The target is the FAD assembly factor SdhE from Gammaproteobacteria.

Target sequence: MDSIKRARLGWRCRRGMRELDVLLMRYMDRDYERADAAEQAAFETLLDFQDPEILDLLTGRLTAQDVRLQDVVERLLSND

Starting antibody Fv, numbered sequentially along each chain: VH: QVQLVQSGAEVKKPGASVKVSCKASGYDFDDLIIHWVRQAPGQGLEYMGWIMPMLDRSNYAQKFQGRVTMTRDTSISTVYMEVRRLRSDDTAVYYCATKQDDYSVWGQGTLVTVSS VL: DIVMTQSPSSLSASVGDRVTITCRASQNISSHLHWYQHEPGKAPKLLIYAASSLQGGVTSRFSGSGSGTDFTLTISTLQPEDFATYYCLQYRSLLRTFGGGTKVDIK

Structure prediction before any mutation:
């Protein structure tokens, strides 16, 4: 992955909310480059969501109907 | 250096509850996900569930749903795992564990003995 | 829950032997699998993460391979300190599951 795309994704992960920043940046650091193209695209779609909606997905108050999106939410919660 | 230190051994009667603590040091506590694993005598490792202190979110393996509660106290960097309605087959060593970056860290284990 | 079937459940081997241990997942877990070594009285020790990556501080005698549903842990030249029980752990789902374990005993 080129350094410009990495930097742009990194900026999109920094939401200014600690809970989101920690989990989104951890995914970028550990998992994004090892993920397949479908998972990468789903993660980028997640980054287009508003912060309260992302938080609802992470806390389990909301479950994504899109299976690929919900899978990415579960990867964020995996801590590996 | 990251460490997880657990509370001491417990002896309980069937029907009672036990609450095991796991104190984290060396890391920002809120950034951790703490997993609980047990091993009964002569048995393999059994996964129980996890808690993420930052979100106060926990998830339990189906076997333990309804009997196990995980909580946290962020002021002392500690999570708790409580098993209610104990049975003799809950006798086990209980471990807390976390993985951060390249580090796998386990608590020292807490023996819980349930006997009549 | 994702079921991990580990085999064999036990084996006997001599120092110097090549040892292989397998885990099979009930569904595709990609490479979301760890291998642990466990000795009685101690906490489990991570050997291999993400199916094939060697954990820091672990001897290169250990290696992991596989993806999807079939995974293998290999000990190239068994040493006295390697007599222990080995577990695979899947972390593809939010709720992790261990394999049943493989006890490696001295022959």
């Amino acid at each position: 992955m080129d350094s410009i795309k990495r930097a742009r994704l990194g900026w999109r992960c920094r939401r200014g909310m600690r809970e989101l920043d920690v989990l989104l940046m951890r995914y970028m650091d550990r998992d994004y480059e090892r993920a397949d193209a479908a998972e990468q695209a789903a993660f980028e779609t997640l980054l287009d969501f508003q912060d309260p909606e992302i938080l609802d997905l992470l806390t389990g108050r909301l479950t994504a109907q899109d299976v690929r999106l919900q899978d990415v939410v579960e990867r964020l919660l995996s801590n590996d | 250096q990251v460490q997880l230190v657990q509370s001491g051994a417990e002896v309980k009667k069937p029907g009672a509850s036990v609450k095991v603590s796991c104190k984290a040091s060396g890391y920002d506590f809120d950034d951790l996900i703490i997993h609980w694993v047990r091993q009964a005598p002569g048995q393999g490792l059994e996964y129980m569930g996890w808690i993420m202190p930052m979100l106060d979110r926990s998830n339990y393996a189906q076997k333990f749903q309804g009997r196990v509660t995980m909580t946290r106290d962020t002021s002392i960097s500690t999570v708790y795992m409580e098993v209610r309605r104990l049975r003799s087959d809950d006798t086990a060593v209980y471990y807390c564990a976390t993985k951060q970056d390249d580090y796998s860290v386990w608590g020292q284990g807490t023996l819980v003995t349930v006997s009549s | 829950d994702i079921v991990m079937t580990q085999s064999p459940s036990s084996l006997s081997a001599s120092v110097g032997d090549r040892v292989t241990i397998t885990c099979r997942a009930s569904q595709n877990i990609s490479s979301h699998l760890h291998w642990y070594q466990h000795e009685p009285g101690k906490a489990p020790k991570l050997l291999i993460y993400a199916a094939s990556s060697l954990q820091g501080g672990v001897t290169s005698r250990f290696s992991g391979s596989g993806s999807g549903t079939d995974f293998t842990l290999t000990i190239s030249t068994l040493q006295p300190e390697d007599f222990a029980t080995y577990y695979c752990l899947q972390y593809r789902s939010l709720l992790r599951t261990f394999g049943g374990g493989t006890k490696v005993d001295i022959k």

Every structure and every effect on binding described here is a computed prediction, not a measurement.

Does VH D31E/K99R with VL H32Y make the starting binder stickier to the target?

Prediction: Yes, stickier. VH E31 keeps the aspartate's salt bridge to target R18, contact with V22 and backbone hydrogen bond to R26. VH R99 trades a backbone bond to target N79 for packing against D80, near the like-charged R30. VL H32 only grazes target R75, whereas tyrosine rests against R75 and D31 and hydrogen-bonds to E39. That broader contact may help, but the three effects cannot be separated. This mutant becomes the reference, the best design so far, on which new mutants are built and against which they are judged.

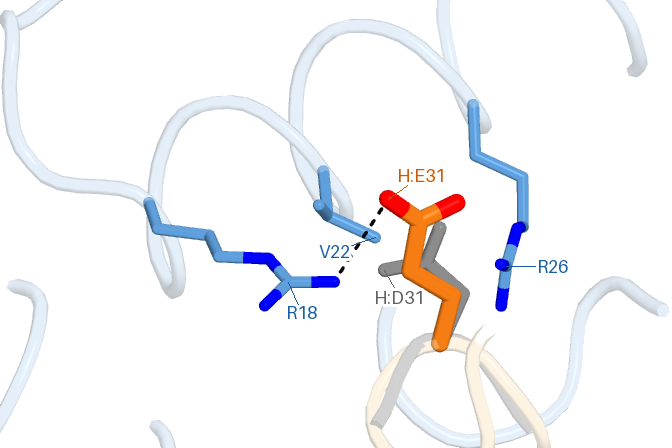
VH D31E beside target R18, V22 and R26, with the old side chain gray, the new one orange and target residues blue. These views use one predicted model apiece and draw its polar contacts as dashes; the discussion ignores those that don't recur across predictions.

In which direction does VH E31F/W50E with VL R96N push binding?

Prediction: Sharply downward, and the binder cannot be placed reliably on the target. In the reference, VH E31 and VL R96 form salt bridges with target R18 and D80 respectively, and VH W50 lies against target L77. Removing two complementary charges and putting an acid beside a leucine could each contribute. The reference stays.

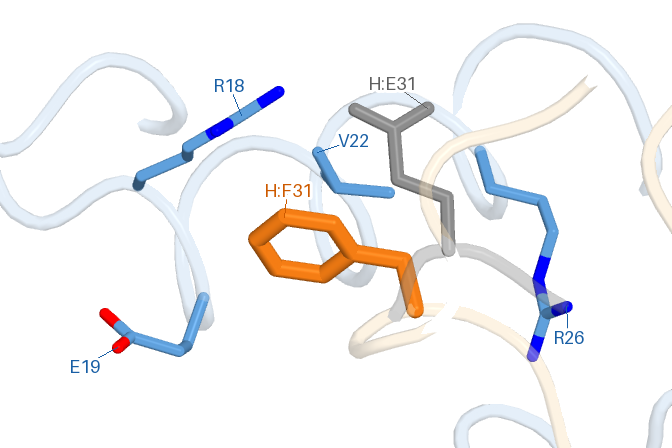
VH E31F with target R18, E19, V22 and R26.

Does VH R57K tend to improve or spoil binding?

Prediction: It seems to do neither. The arginine hydrogen-bonds to the backbone of target L58 and leans on L58 and T59, while lysine touches target L77 instead. A long, positive side chain apparently has more than one workable position here. The reference keeps arginine.

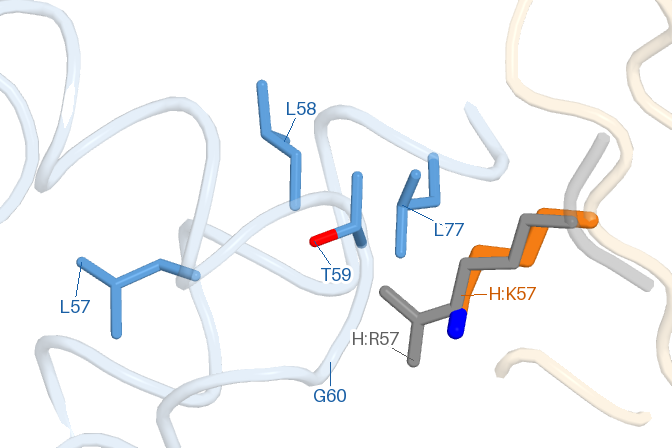
VH R57K with target L57, L58, T59, G60 and L77.

Compared with the reference, has binding improved in the mutant carrying VH M54E/R57S and VL R96T?

Prediction: No, it has declined steeply, with no trustworthy bound arrangement. VH M54 normally sits against target E19, V22 and L23, where glutamate would face a like charge and two nonpolar side chains. Serine is probably too short to replace VH R57 at target L58, and threonine cannot reproduce the salt bridge from VL R96 to target D80. Any of these could matter, and none is kept.

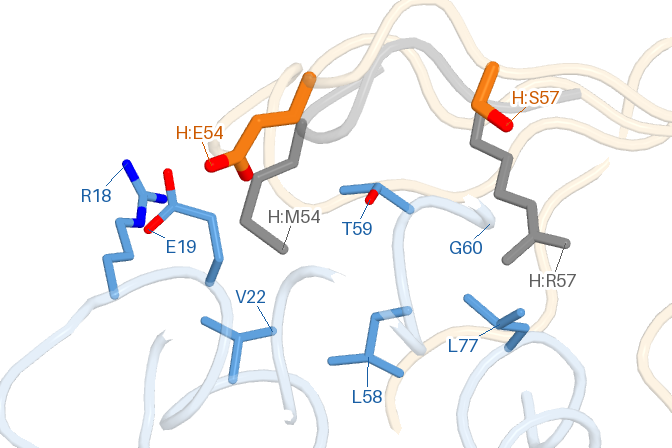
VH M54E/R57S laid onto the reference pose, with target R18, E19, V22, L58, T59, G60 and L77.

Does VH D28L damage the interface?

Prediction: No, binding likely holds. This CDR-H1 position gives up its salt bridge to target R18, which leucine only brushes, while VH E31 gains packing against that arginine. With VH D30 and E31 still available to pair with it, a third acid may be redundant. The reference is unchanged.

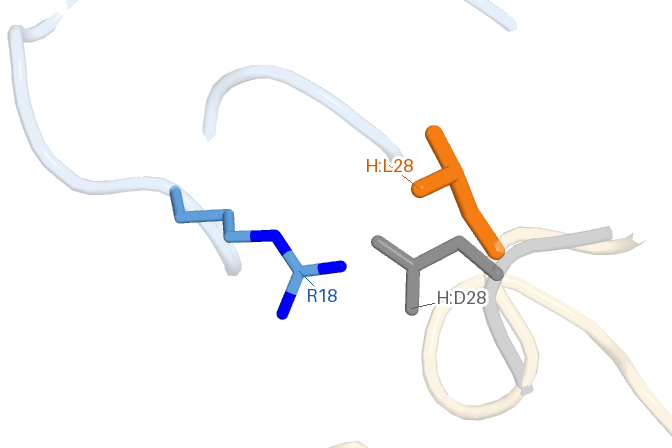
VH D28L beside target R18.

Does VH E31I with VL R92E make the binder stickier?

Prediction: No, far less sticky, and no dependable complex emerges. Isoleucine cannot form the salt bridge between VH E31 and target R18. In CDR-L3, VL R92 pairs with target D71, so reversing its charge could create repulsion, even while relieving the like-charge encounter with target R75. The blame cannot be divided, and both mutations are dropped.

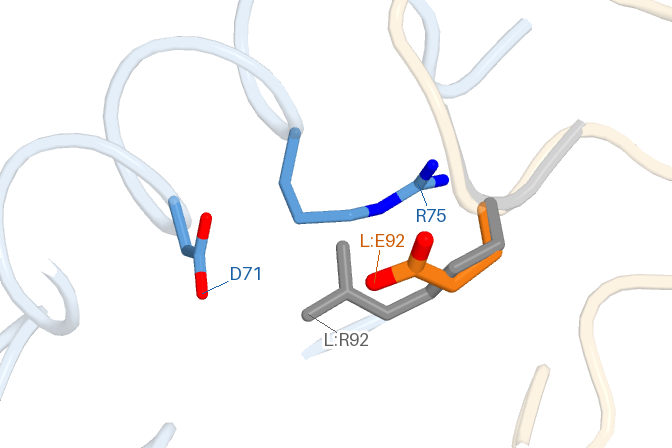
VL R92E laid onto the reference pose, with target D71 and R75.

In which direction does VH M52L push binding?

Prediction: Upward. In CDR-H2, methionine touches target L23 and L77, while leucine keeps only L23. Nearby, VH E31 gains packing against target R18. The less flexible leucine may settle into place more easily, though the contacts alone do not explain the gain. VH M52L joins the reference.

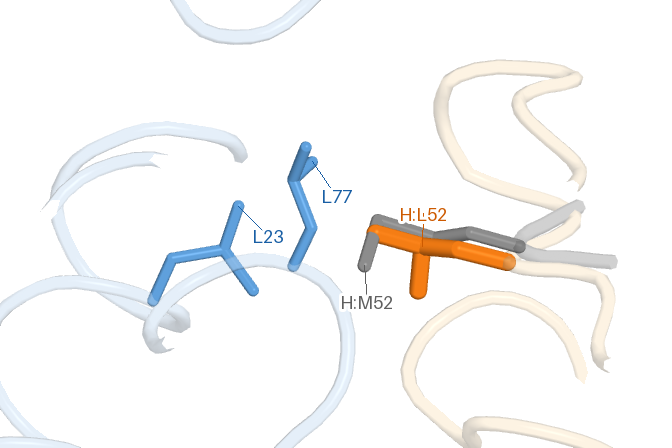
VH M52L with target L23 and L77.

Does VH M54N tend to improve or spoil binding?

Prediction: It tends to spoil it badly. Methionine spans target E19, V22 and L23, but asparagine reaches only E19. Other contacts disappear too, including that of VH L52 with target L23. This single mutation suggests that a short, polar side chain cannot cover the nonpolar face of this target helix. The reference keeps methionine.

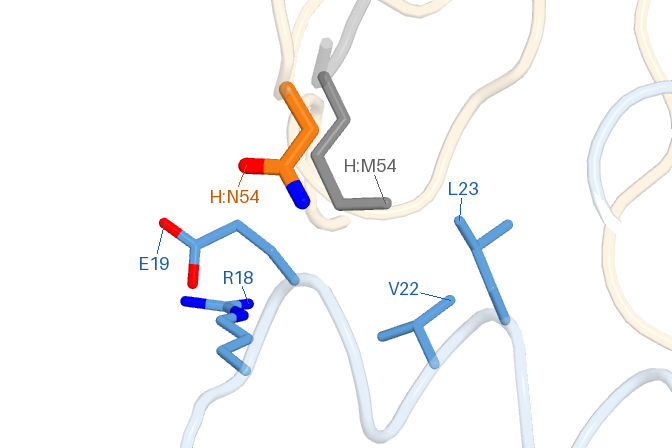
VH M54N with target R18, E19, V22 and L23.

Does the VH E31G/M54F/R99K mutant show improved binding over the reference?

Prediction: No, binding has declined greatly. VH G31 retains the backbone bond to target R26 but has no side chain for R18 or V22. VH F54 touches target R18, E19 and V22 and misses L23, which VH L52 also lets go. VH K99 regains its backbone bond to target N79. The lost salt bridge and uncovered leucine are plausible causes, though neither is isolated. The mutant is set aside.

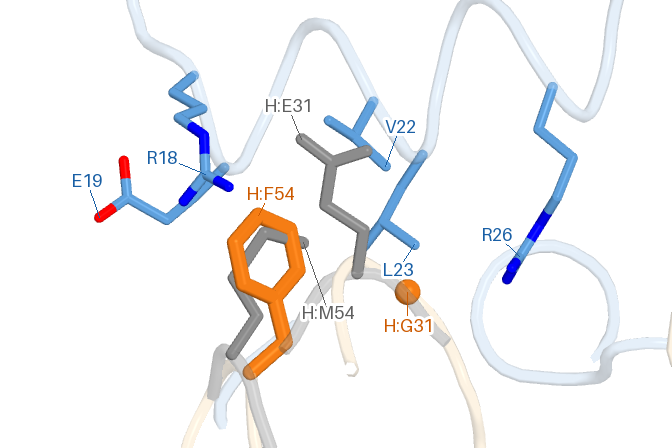
VH E31G/M54F with target R18, E19, V22, L23 and R26.

Does VH D101T with VL R96K damage the interface?

Prediction: Yes, binding likely suffers. VL K96 preserves the hydrogen bond to the backbone of target S78 but loses the salt bridge to D80, perhaps because lysine lacks arginine's reach and broad charged tip. In CDR-H3, VH T101 only skims target R30, where the aspartate makes a backbone hydrogen bond. Either loss could be responsible, and the reference stands.

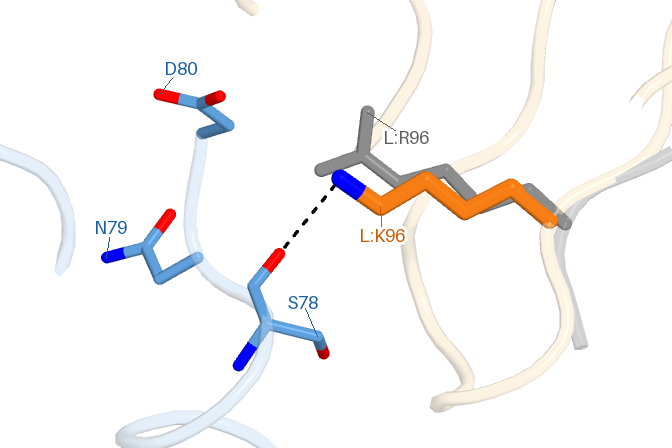
VL R96K with target S78, N79 and D80.

Does VH W50Q with VL Y32W make the binder stickier?

Prediction: No, about equally sticky. VH W50 lies against target L77 and S78, whereas glutamine hardly reaches S78. VL W32 loses the tyrosine's hydrogen bond to target E39 but spreads across D31, R34, A35 and R75. A gain may offset a loss, or both changes may matter little. Neither is carried forward.

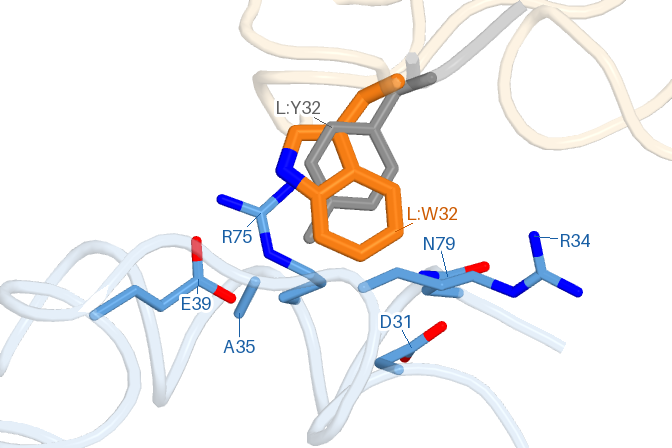
VL Y32W with target D31, R34, A35, E39, R75 and N79.

In which direction does VH I33L with VL A50M/S53M push binding?

Prediction: Nowhere; it stays about level. VH L33 remains against target S78 and exchanges contact with D80 for a backbone bond to N79. In CDR-L2, VL A50 touches target R34 and VL S53 hydrogen-bonds to it, while neither methionine finds a lasting partner. These contacts therefore look dispensable, although shifts elsewhere could mask a cost. The reference stays.

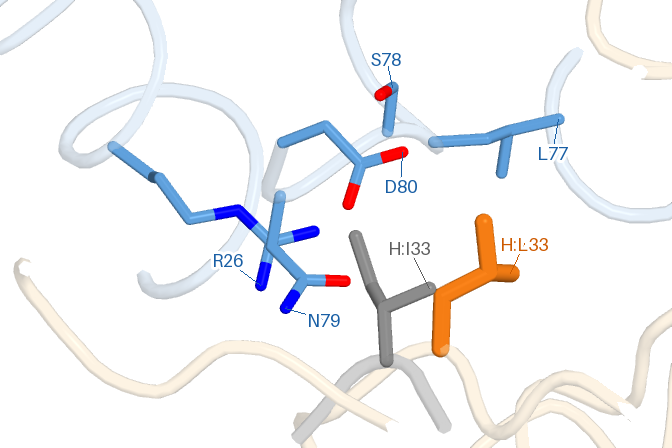
VH I33L with target R26, L77, S78, N79 and D80.

Does VH D30E tend to improve or spoil binding?

Prediction: Neither, it seems. Both acids form a salt bridge with target R18, whose flexible side chain can presumably accommodate either length. Contacts elsewhere rearrange around target N79 and D80 without a clear net effect. Aspartate remains in the reference.

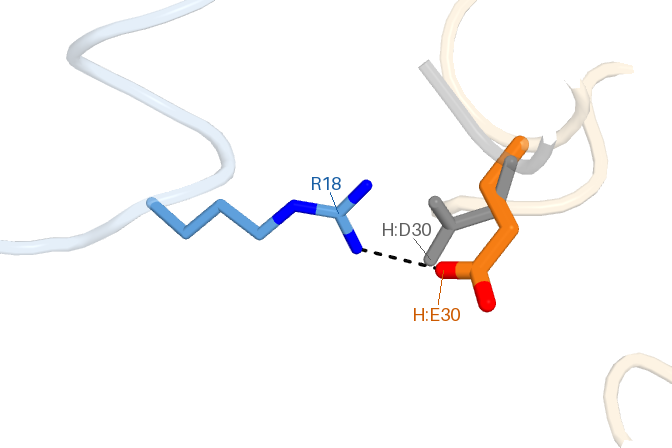
VH D30E beside target R18.

Compared with the reference, has binding improved with VL Y32V?

Prediction: No, binding is on a par. Valine gives up the hydrogen bond to target E39 but still rests against R75. Neither that bond nor an aromatic ring appears necessary at this CDR-L1 position, since tyrosine, tryptophan and valine all supply the packing. Tyrosine is retained.

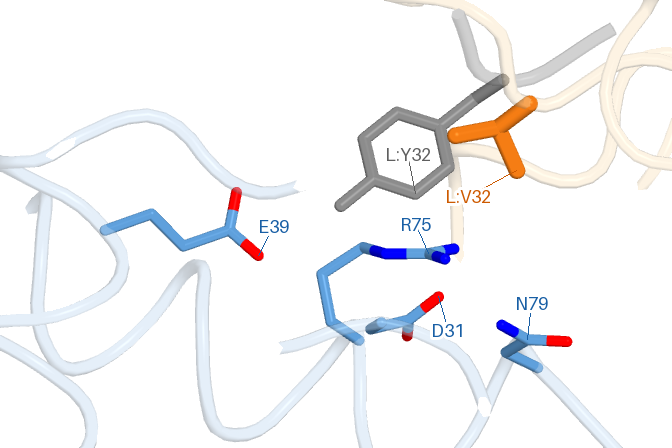
VL Y32V with target D31, E39, R75 and N79.

Does VH M54L/R99K/D101E damage the interface?

Prediction: No, binding likely holds. VH L54 covers target E19, V22 and L23 just as methionine does, consistent with their similar size and nonpolar character. VH K99 exchanges contacts with target D80 for a backbone bond to N79, and VH E101 loses the backbone bond to target R30. CDR-H3 seems to tolerate these charge-preserving swaps, but the mutant is not adopted.

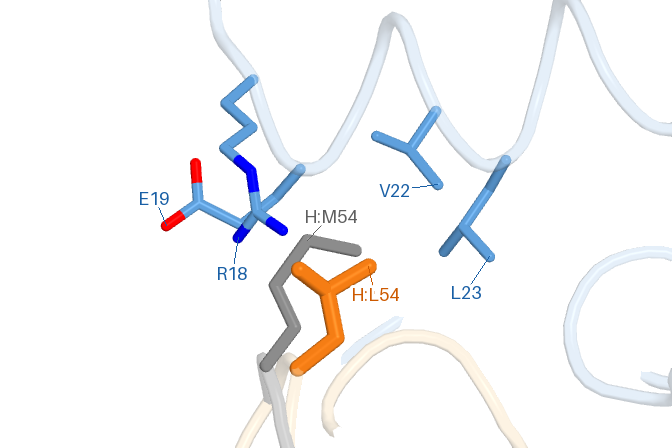
VH M54L with target R18, E19, V22 and L23.

Does VH E31W with VL Y91S make the binder stickier?

Prediction: No, much less sticky, and where it would sit is uncertain. Tryptophan puts a bulky, neutral ring in place of the acid that pairs with target R18, while serine removes the ring that VL Y91 lays against target N79. Once again a large drop accompanies loss of the VH acid, but it is not the only change. Both mutations are discarded.

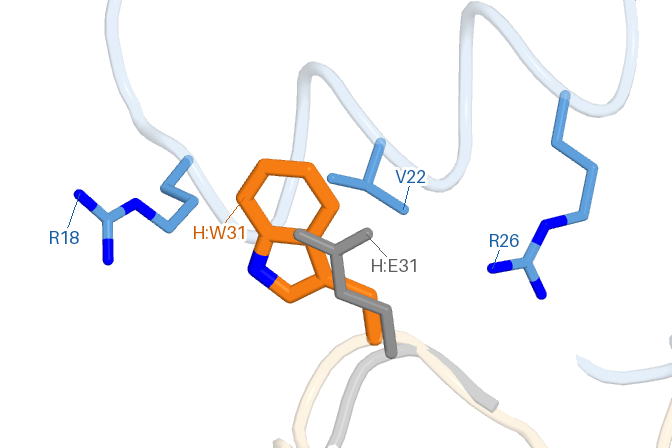
VH E31W with target R18, V22 and R26.

In which direction does VH M54W push binding?

Prediction: Strongly downward. Tryptophan still touches target E19 and L23 but loses V22, and the neighboring VH L55 comes away from target L58. Being hydrophobic is apparently not enough: a large, rigid ring may keep CDR-H2 from seating as it does with methionine or leucine. The reference is unchanged.

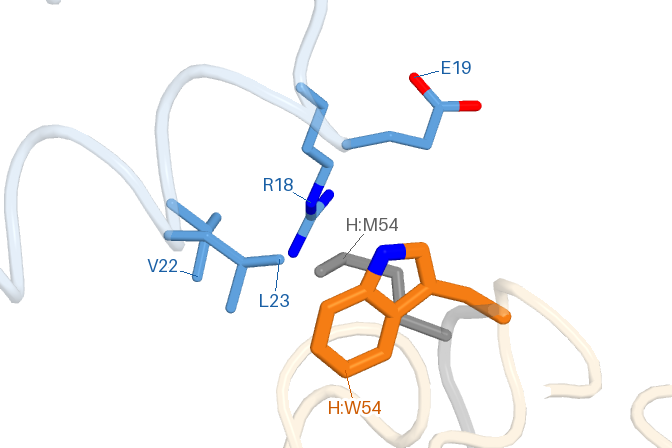
VH M54W with target R18, E19, V22 and L23.

Does VH S104D with VL S93R tend to improve or spoil binding?

Prediction: It tends to improve it. Neither serine has a lasting target contact, nor does the new VH D104, but VL R93 in CDR-L3 forms salt bridges with target D71 and E74. Elsewhere, VH L32, I33 and T98 engage target N79, while VH H35, W50 and L52 lose contacts with target D80, L77 and L23 respectively. Matching an arginine to the acidic patch is the likeliest explanation, although it is not tested alone. Both mutations enter the reference.

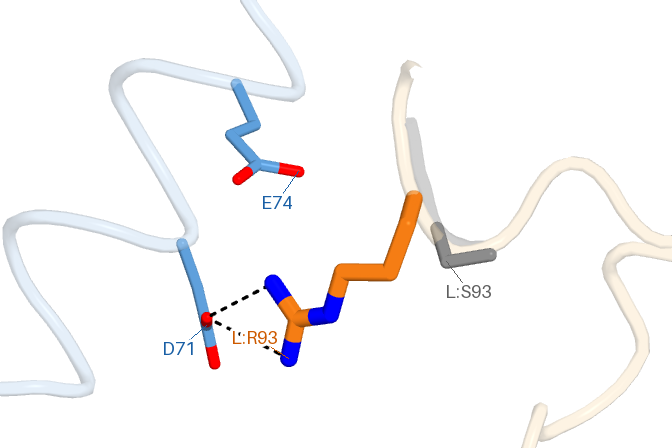
VL S93R with target D71 and E74.

Which design comes out best overall?

It carries VH D31E/M52L/K99R/S104D and VL H32Y/S93R. Its interface is modelled with confidence, and it is predicted to bind far better than the starting design.

Final sequence: VH: QVQLVQSGAEVKKPGASVKVSCKASGYDFDELIIHWVRQAPGQGLEYMGWILPMLDRSNYAQKFQGRVTMTRDTSISTVYMEVRRLRSDDTAVYYCATRQDDYDVWGQGTLVTVSS VL: DIVMTQSPSSLSASVGDRVTITCRASQNISSYLHWYQHEPGKAPKLLIYAASSLQGGVTSRFSGSGSGTDFTLTISTLQPEDFATYYCLQYRRLLRTFGGGTKVDIK

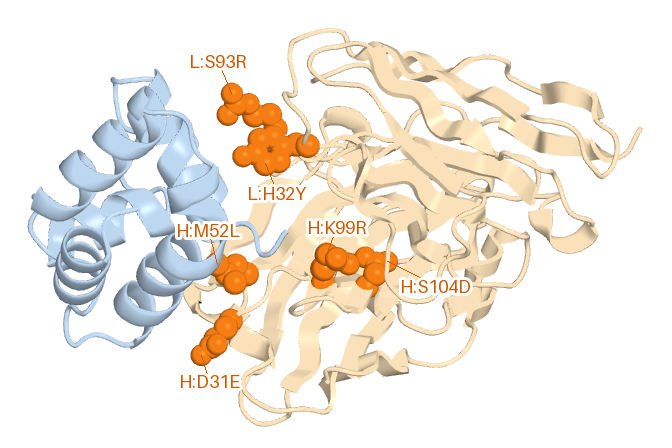
The whole final complex, with the target pale blue, the binder pale orange and side chains that differ from the start as orange spheres.

What does this target want from a binder?

On the helix bearing target E19, V22 and L23, the predictions favor a medium-sized, nonaromatic hydrophobic side chain at VH 54: methionine, or probably leucine. They also prefer leucine to methionine at VH 52. Next to these, VH L55 and R57 hold the region around target L58, although lysine can replace the arginine. Facing target R18, the predictions favor acids at VH 30 and 31.

On the target's C-terminal side, they favor positive charge in CDR-L3, with VL R92 and R93 facing the target's D71 and E74 patch and VL R96 pairing with target D80. Packing from VL Y91 and L94 and hydrogen bonds to target N79 and D80 complete this side. VL 32 needs no ring to rest against target R75, and there is similar freedom at VH 28, which can lose its charge.

The clearest things to avoid are a short polar residue or a bulky aromatic at VH 54, since asparagine and tryptophan each sharply lower predicted binding on their own. The predictions also discourage removing the acid at VH 31, replacing VL R96 even with lysine, reversing the charge of VL R92 and shrinking VL Y91, though those warnings rest on mutants with several changes at once.